# Mutating a minibinder against a NifU N-terminal domain protein

The target is the NIF system FeS cluster assembly NifU N-terminal domain-containing protein from Pseudomonadota.

Target sequence: MAMALDQLYQQLILEHNRSPRNYGPLPGATHSARGFDALCGDDLLFELQVEDNRIMAAAFSGEACAVTKACASMLTEWLPGRDRADIERGLSDFDQVLEGGAAPEPDFLGAFAQLGALAAFPSRQRNARLPWRCALDALDA

Starting binder: MNEKQLKFKDLVENESPELHFDLWLAVELGDRESLRQLIRAAKRLGLSVEEAIEVMREVAPLFYPEDEREEFERDMANARKKAYEMWDKVSANQ

Here is the predicted structure of the unmutated complex.
């Protein structure tokens, strides 16, 4: 059985739902955007503190389904130190994982490289991408 | 349980890893997307909301240690409430 892979995927989703990182208002936010998914009821606010074209901190709040919430939480840990090009590359790499492939650079993608089980769940892939879209939208706002 | 319920039970417990995972998330975390998938599957099999909830209540204890019975009852009551709230909004053919 592939229980070890399923267990890691499950542990990430549980951990980030039960103890979401950076959940709430962001003091010093300079950029923000909202993300919506009517089917799941996602209504997310993503906030960034950006200095010299680099993200210094990130936070999210609002209503989110389990996959969205876990990915938003994970993304707030991934974003510090990143610029827009990093986020575009990260999302492109994450798309490869969601399509059933391996992360091209697992260390760069971090915990998102471990979400390959989502390839079997097409309806959840939209939820996994929403926080990434929100971060890019916030930078463009 | 009737024959449709037994099919749904086998699907959620044994045949569909996705729906098995959905049951876990819907009950333990209150996840609406997971519950939507369970409702969709139940409706495709022709179950009523009551019949679907009965199956969920039968299978979901496998996610809980015996000493978390109160947690299970609270979580399952919340999942039941959400299932009734969502049932008419979810299409079998989405």
């Amino acid at each position: 059985m592939a229980m070890a892979l399923d267990q890691l995927y499950q542990q990430l989703i549980l951990e980030h739902n039960r103890s979401p990182r950076n959940y709430g208002p962001l003091p010093g936010a300079t950029h923000s955007a909202r993300g919506f998914d009517a089917l799941c009821g996602d209504d997310l606010l993503f906030e960034l503190q950006v200095e010299d074209n680099r993200i210094m901190a990130a936070a999210f709040s609002g209503e989110a389904c389990a996959v969205t919430k876990a990915c938003a939480s994970m993304l707030t840990e991934w974003l510090p130190g990143r610029d827009r090009a990093d986020i575009e590359r990260g999302l492109s790499d994450f798309d490869q994982v969601l399509e059933g492939g391996a992360a091209p650079e697992p260390d760069f993608l971090g915990a998102f490289a471990q979400l390959g089980a989502l390839a079997a769940f097409p309806s959840r892939q939209r939820n996994a991408r929403l926080p990434w879209r929100c971060a890019l939208d916030a930078l463009d706002a | 349980m009737n024959e449709k319920q037994l099919k749904f039970k086998d699907l959620v417990e044994n045949e569909s890893p996705e729906l098995h995972f959905d049951l876990w998330l819907a009950v333990e975390l209150g996840d609406r997307e997971s519950l939507r998938q369970l409702i969709r599957a139940a409706k495709r099999l022709g179950l009523s909301v009551e019949e679907a909830i009965e199956v969920m209540r039968e299978v979901a204890p496998l996610f809980y240690p015996e000493d978390e019975r109160e947690e299970f009852e609270r979580d399952m009551a919340n999942a039941r409430k959400k299932a009734y709230e969502m049932w008419d909004k979810v299409s079998a053919n989405q």

All structures here, and the effect of every mutation, are inferred from computer predictions rather than measured.

## Step 1: Glu33 to Leu

With the mutation Glu33 to Leu, affinity for the target will probably increase. On the binder's third helix, Glu33 lies against the target's Cys40, Cys65 and Arg124. Leucine keeps the cysteine contacts, and a nonpolar side chain plausibly suits them better than a carboxylate does. Elsewhere, binder Phe21 picks up target Val67 and Arg124, and binder Trp24 reaches target Ile13. This design becomes the parent, on which further mutations are made.

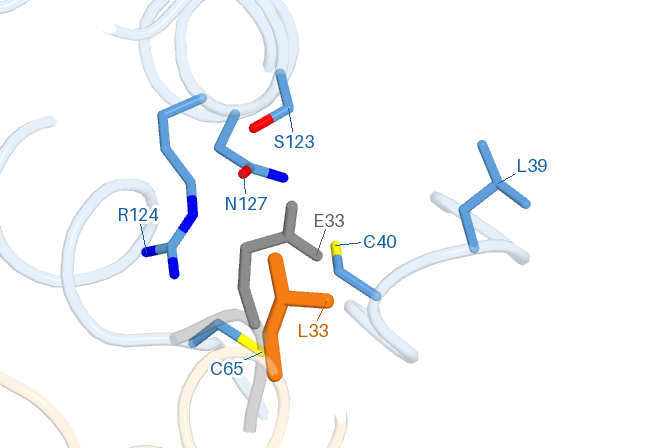
Glu33 to Leu, with the old side chain in gray, the new one in orange, and target residues including Cys40, Cys65 and Arg124 in blue. In every panel, a dashed line is a polar contact in that particular model; the discussion ignores those that don't recur across predictions.

## Step 2: His20 to Tyr and Ala92 to Pro

Carrying His20 to Tyr and Ala92 to Pro, the binder forms a weaker predicted interaction than the parent does. Neither original residue has a lasting target contact. Tyr20 only grazes the target's Met1 and Leu5, and Pro92, in the binder's tail, gains nothing. A salt bridge from binder Arg32 to target Glu63 disappears, with no obvious link to either mutation. Both are dropped.

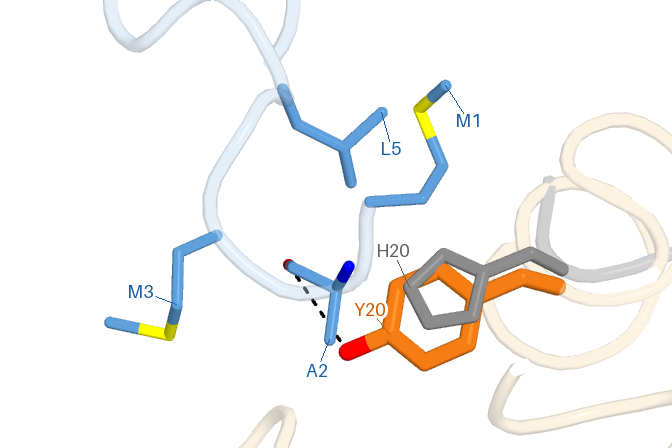
His20 to Tyr near target Met1, Ala2, Met3 and Leu5.

## Step 3: Glu28 to Phe and Leu29 to Ala

Incorporating Glu28 to Phe and Leu29 to Ala is expected to reduce affinity sharply. Both sit on the binder's second helix. Phe28 still meets target Leu14 but cannot keep glutamate's salt bridge to target Arg18, which now pairs with binder Asp75. Leu29 spans the target's Leu14, Asn17 and Arg18, whereas little alanine reaches only Asn17. Either loss could matter, and the parent stays.

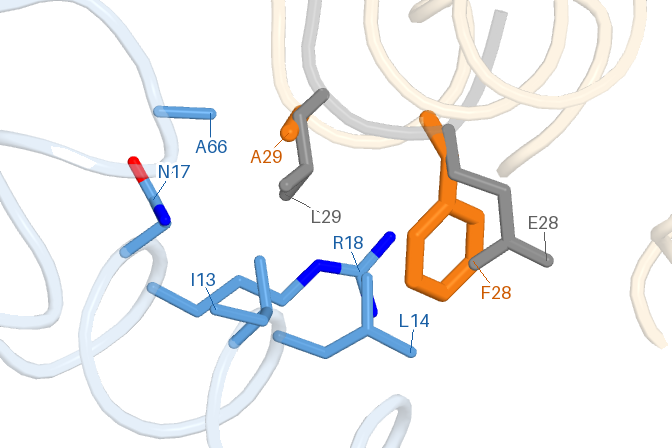
Glu28 to Phe and Leu29 to Ala beside target Leu14, Asn17 and Arg18.

## Step 4: Glu28 to Gly

With Glu28 to Gly, the modelled binder appears to hold the target less tightly. Lacking a side chain, glycine gives up both the packing against target Leu14 and the salt bridge to target Arg18. It may also loosen the helix, and binder Leu25 does lose touch with target Ala66. The mutation is discarded.

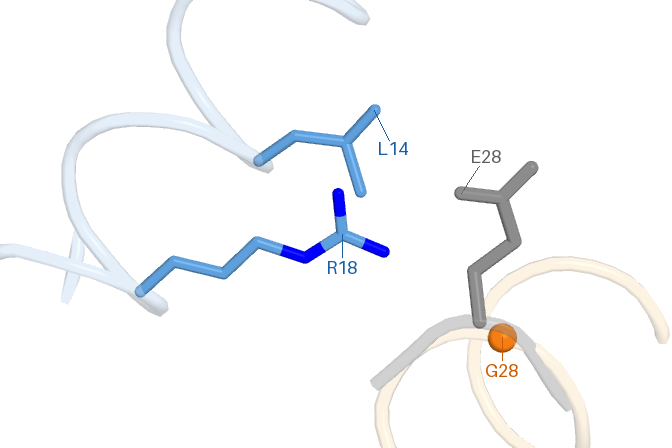
Glu28 to Gly with target Leu14 and Arg18.

## Step 5: Trp24 to Phe and Glu28 to Lys

The thing to know about Trp24 to Phe with Glu28 to Lys is that the pair strengthens the predicted interaction. The smaller ring at 24 keeps target Gln10 and Leu14 but releases Ile13, and binder Phe21 slips off target Val67. Lys28 still rests on target Leu14, yet puts a positive charge beside target Arg18.

These contacts don't explain the gain, though they suggest the old salt bridge is dispensable. Both mutations enter the parent, with their separate effects unknown.

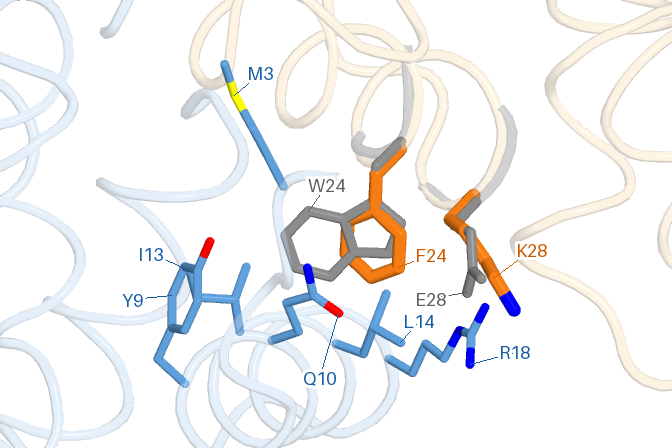
Trp24 to Phe and Glu28 to Lys facing target Gln10, Ile13, Leu14 and Arg18.

## Step 6: Leu33 to Tyr and Gln37 to Asn

Given Leu33 to Tyr and Gln37 to Asn, predicted affinity rises. In the current parent, Leu33 contacts the target's Cys40, Cys65 and Arg124. Tyrosine trades Cys65 for target Leu39, and its broad ring may cover that loop better. Asn37 just brushes target Arg124, where glutamine had no consistent partner. Tyrosine looks the likelier contributor, but it isn't tested alone. Both are carried forward.

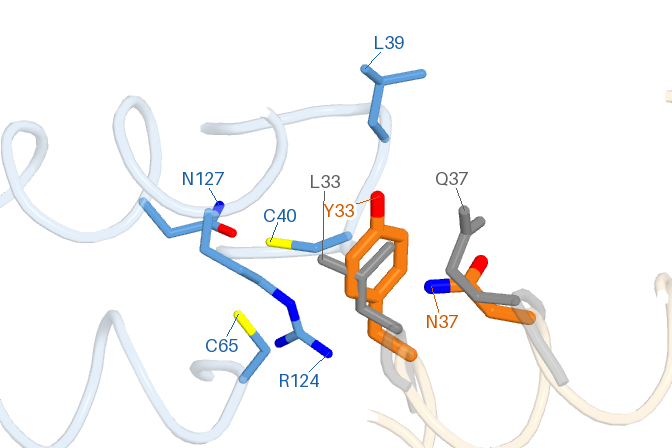
Leu33 to Tyr and Gln37 to Asn near target Leu39, Cys40, Cys65 and Arg124.

## Step 7: Ser16 to Asp

Carrying Ser16 to Asp, the binder forms a computed interaction that roughly matches the parent's. This loop position doesn't engage the target with either side chain, so the new charge has no partner there. Ser16 stays.

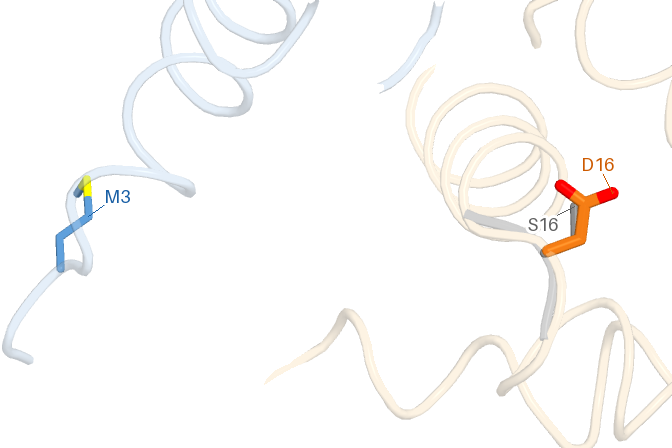
Ser16 to Asp with target Met3.

## Step 8: Phe24 to Tyr and Asn37 to Thr

Incorporating Phe24 to Tyr and Asn37 to Thr is predicted to lower affinity. Tyr24 keeps target Leu14 but loses Gln10, perhaps because the ring shifts to accommodate its hydroxyl. Thr37 gives up the faint contact with target Arg124, and binder Phe21 parts from target Leu118. Either mutation could be responsible, and neither is kept.

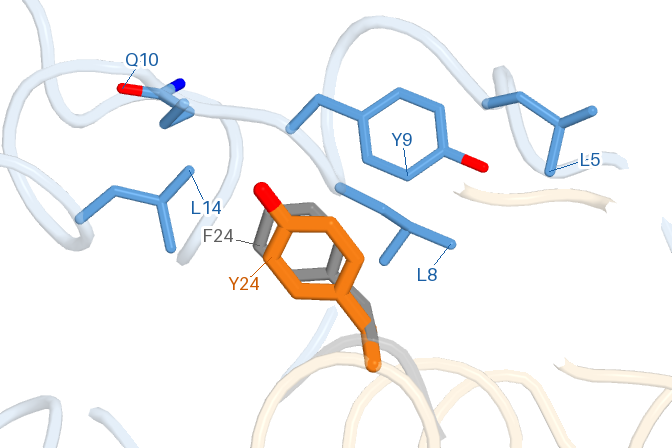
Phe24 to Tyr beside target Tyr9, Gln10 and Leu14.

## Step 9: Glu15 to Tyr

With Glu15 to Tyr, the binder is modelled as binding about as tightly as before. On the first helix, neither the acid nor the aromatic ring settles against the target. The parent is unchanged.

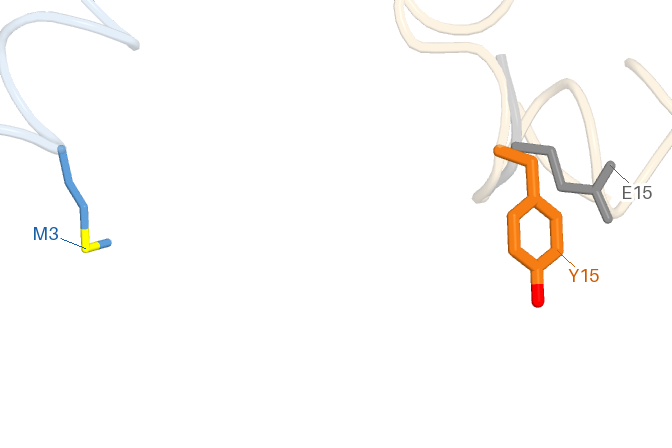
Glu15 to Tyr with target Met3.

## Step 10: His20 to Gln

The thing to know about His20 to Gln is that it leaves the predicted interaction essentially alone. Although position 20 shares a helix with much of the interface, neither histidine nor glutamine finds a stable target partner. His20 remains.

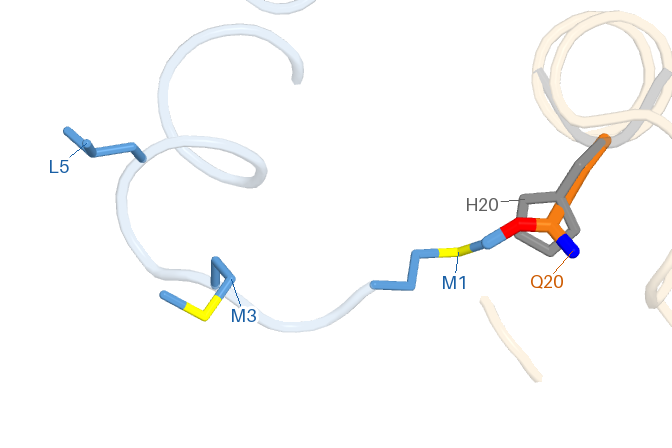
His20 to Gln near target Met1, Met3 and Leu5.

## Step 11: His20 to Ile and Phe21 to Lys

After His20 to Ile and Phe21 to Lys, expected affinity falls steeply. Ile20, like histidine, stays out of the interface. Phe21, however, nestles among the target's Tyr9, Val67, Leu118, Phe121 and Arg124, and lysine retains only Phe121. A charged chain is probably a poor substitute for a ring in this largely hydrophobic pocket. New contacts from neighboring binder residues to target Phe121 and Pro122 don't compensate, so the parent stands.

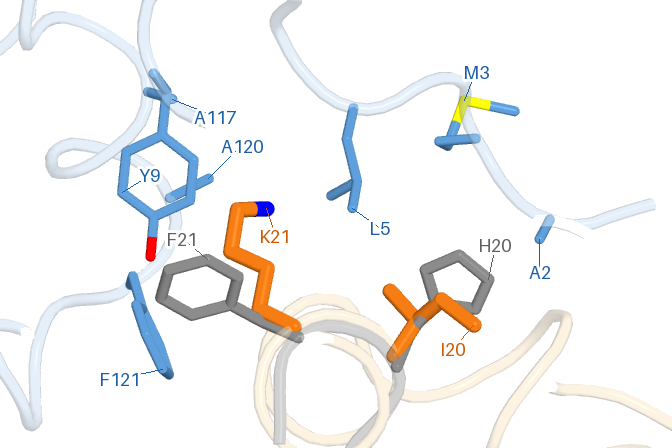
His20 to Ile and Phe21 to Lys near target Leu5, Tyr9 and Phe121.

## Step 12: Glu18 to Tyr and Phe21 to Leu

Carrying Glu18 to Tyr and Phe21 to Leu, the binder makes a much weaker predicted interaction than the parent. Tyr18 lies against target Phe121 and Pro122 but forfeits glutamate's hydrogen bond to target Ser123. Leu21 reaches only target Phe121, which suggests that the pocket needs size and shape as well as hydrophobicity. The pair is set aside.

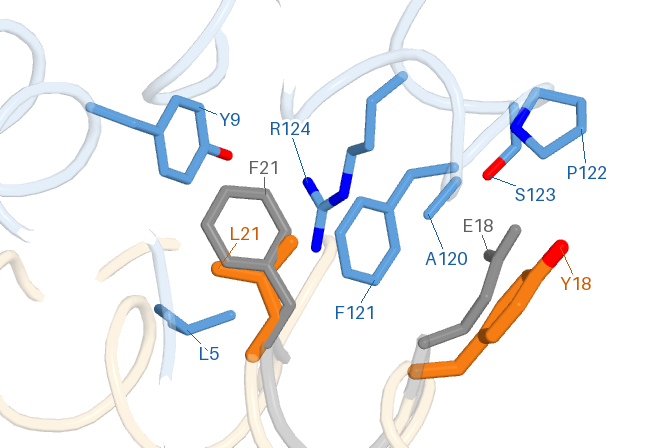
Glu18 to Tyr and Phe21 to Leu with target Tyr9, Phe121, Pro122 and Ser123.

## Step 13: Phe24 to His

Introducing Phe24 to His reduces computed affinity. Histidine stays against target Gln10 and even hydrogen-bonds to it, but leaves target Leu14. Binder Leu25 also loses target Ala66, and binder Lys28 loses its backbone hydrogen bond with target Arg18. The new polar bond apparently cannot repay these losses, so Phe24 stays.

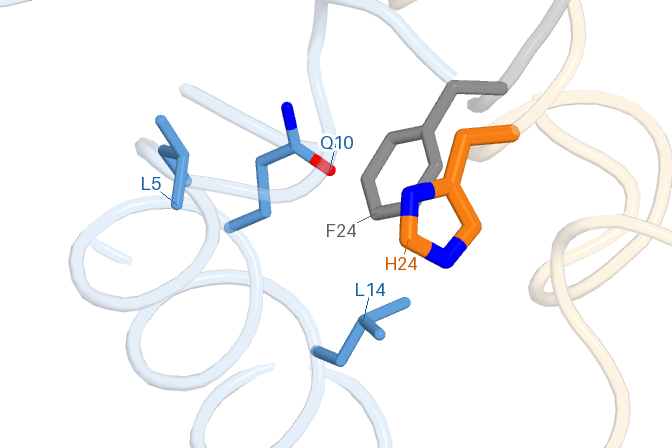
Phe24 to His beside target Leu5, Gln10 and Leu14.

## Step 14: Phe21 to Val and Leu25 to Glu

With Phe21 to Val and Leu25 to Glu, the binder is predicted to bind far less tightly. Short Val21 touches target Leu5 and Phe121 but misses the rest of the pocket. Glu25 exchanges leucine's contact with target Ala66 for a hydrogen bond to target Tyr9 and a salt bridge to target Arg124.

The whole binder shifts, taking its Phe24 off target Gln10 and its Lys28 off target Leu14 and Arg18. Attractive new bonds can accompany a poorer overall fit, and this variant is dropped.

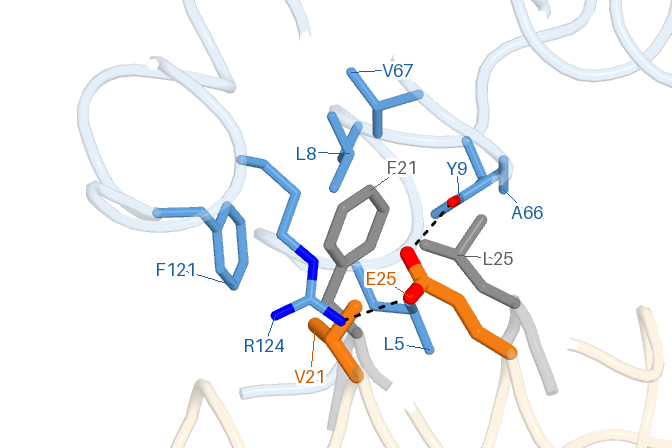
Phe21 to Val and Leu25 to Glu among target Leu5, Tyr9, Ala66, Phe121 and Arg124.

## Step 15: Leu25 to Arg and Lys28 to Glu

The main point about Leu25 to Arg with Lys28 to Glu is that the pair greatly weakens the modelled interaction. The binder can no longer be placed reliably, so its new contacts are unknown. Earlier parents accommodate Glu28, which casts suspicion on Arg25: it brings a long, charged chain to where leucine meets target Ala66. The parent is retained.

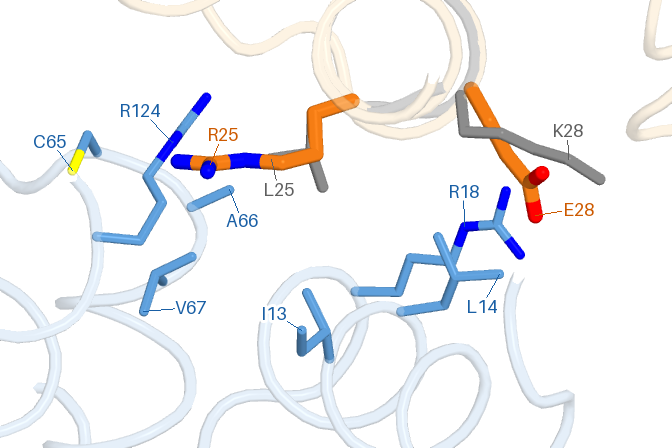
Leu25 to Arg and Lys28 to Glu, overlaid on the parent's pose, with target Leu14, Arg18, Ala66 and Arg124.

## Step 16: Glu15 to Trp and Lys28 to Phe

Following Glu15 to Trp and Lys28 to Phe, affinity is expected to drop a long way. Position 15 remains unengaged. Phe28 preserves the packing on target Leu14 but lacks the backbone hydrogen bond with target Arg18. Phe28 also features in the large loss of step 3, so it may fit badly, but it is never isolated and the contacts hardly explain so big a drop. Neither mutation is adopted.

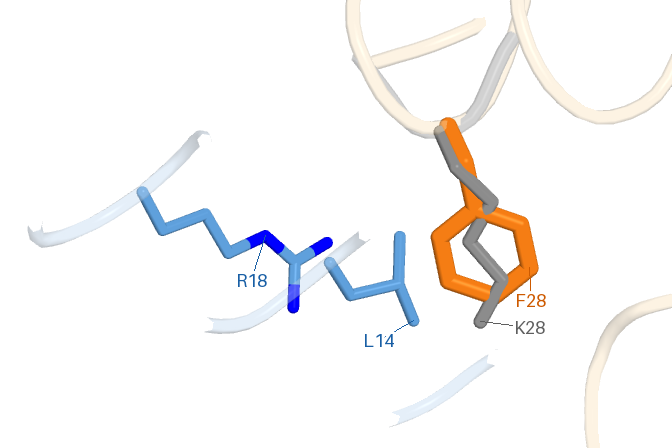
Lys28 to Phe with target Leu14 and Arg18.

## Step 17: Val12 to Leu

Carrying Val12 to Leu, the binder about equals the parent in predicted binding. This conservative swap on the first helix involves no persistent target contact before or after. Val12 is kept.

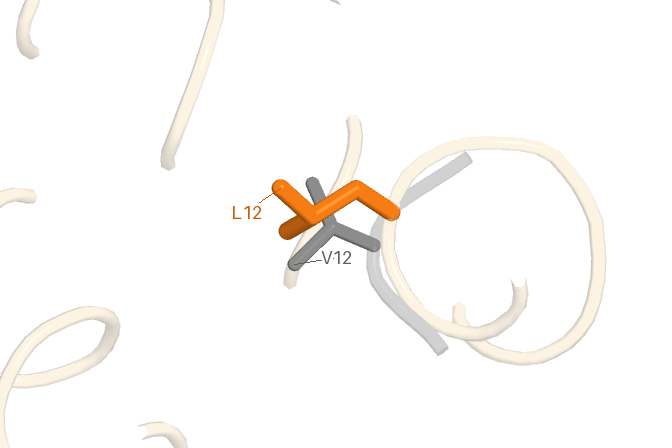
Val12 to Leu, with no target residue near enough to draw.

## Step 18: Ser16 to Met and Phe21 to Leu

Incorporating Ser16 to Met and Phe21 to Leu lowers predicted affinity. Met16, like serine, has no regular target partner. Leu21 again holds only target Phe121, losing Tyr9, Val67, Leu118 and Arg124. The penalty is smaller than in step 12, hinting that replacing binder Glu18 adds to the cost there. The parent stays.

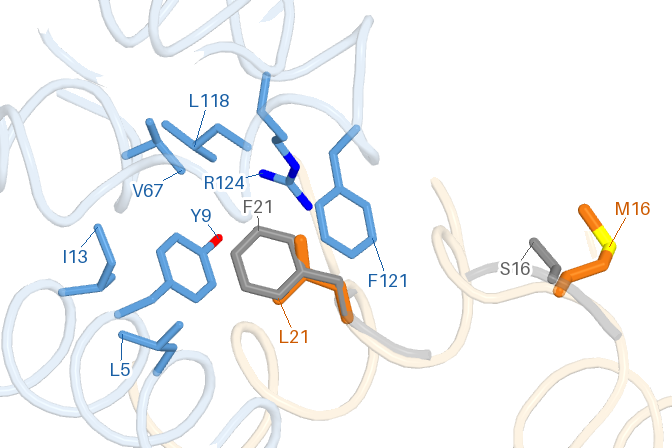
Ser16 to Met and Phe21 to Leu with target Tyr9, Val67, Leu118 and Phe121.

## Step 19: Pro17 to Asp and Leu25 to Arg

With Pro17 to Asp and Leu25 to Arg, the binder appears in the prediction to bind much less tightly. In the parent, Pro17 only skims target Phe121, while Leu25 sits against target Ala66. The variant has no trustworthy placement from which to read contacts. The same happens in step 15, making the shared Arg25 the likely cause. Both mutations are rejected.

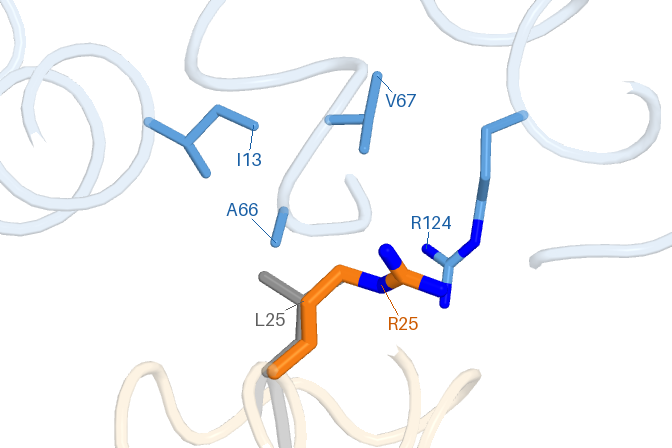
Leu25 to Arg, overlaid on the parent's pose, near target Ile13, Ala66, Val67 and Arg124.

## The resulting design

The best design is the one from step 6, predicted to bind far better than the start and with a confidently modelled interface. It carries Trp24 to Phe, Glu28 to Lys, Glu33 to Tyr (by way of Leu) and Gln37 to Asn.

Final binder: MNEKQLKFKDLVENESPELHFDLFLAVKLGDRYSLRNLIRAAKRLGLSVEEAIEVMREVAPLFYPEDEREEFERDMANARKKAYEMWDKVSANQ

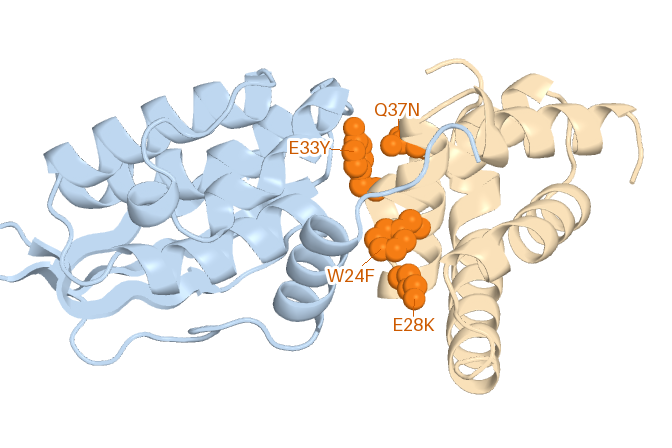
The final complex, with the target in pale blue, the binder in pale orange and side chains that differ from the start as orange spheres.

## What this target wants from a binder

The predictions favor a hydrophobic face on the binder's second helix. Phe21 fills the pocket formed by target Tyr9, Val67, Leu118, Phe121 and Arg124. Position 24 suits a plain aromatic ring against target Gln10 and Leu14. Leucine at 25 covers target Ala66, and leucine at 29 spans target Leu14, Asn17 and Arg18. At 28, a long, flexible, polar side chain that reaches Leu14 seems to matter more than a salt bridge.

On the third helix, position 33 does better with leucine than with glutamate beside target Cys40, and better again with tyrosine accompanied by Asn37. The favored design also keeps its polar contacts: binder Glu18 bonds to target Ser123, and binder Asp22, Asp31 and Ser34, which are never varied, engage target Arg124.

The predictions argue against smaller or charged residues at 21, charge at 25, histidine at 24 and glycine at 28. Tyr24, Phe28 and Ala29 are suspect too, although, as at 21 and 25, the evidence comes from paired mutations. Positions 12, 15, 16 and 20 lie outside the main interface, and the single mutations tried there offer no predicted gain.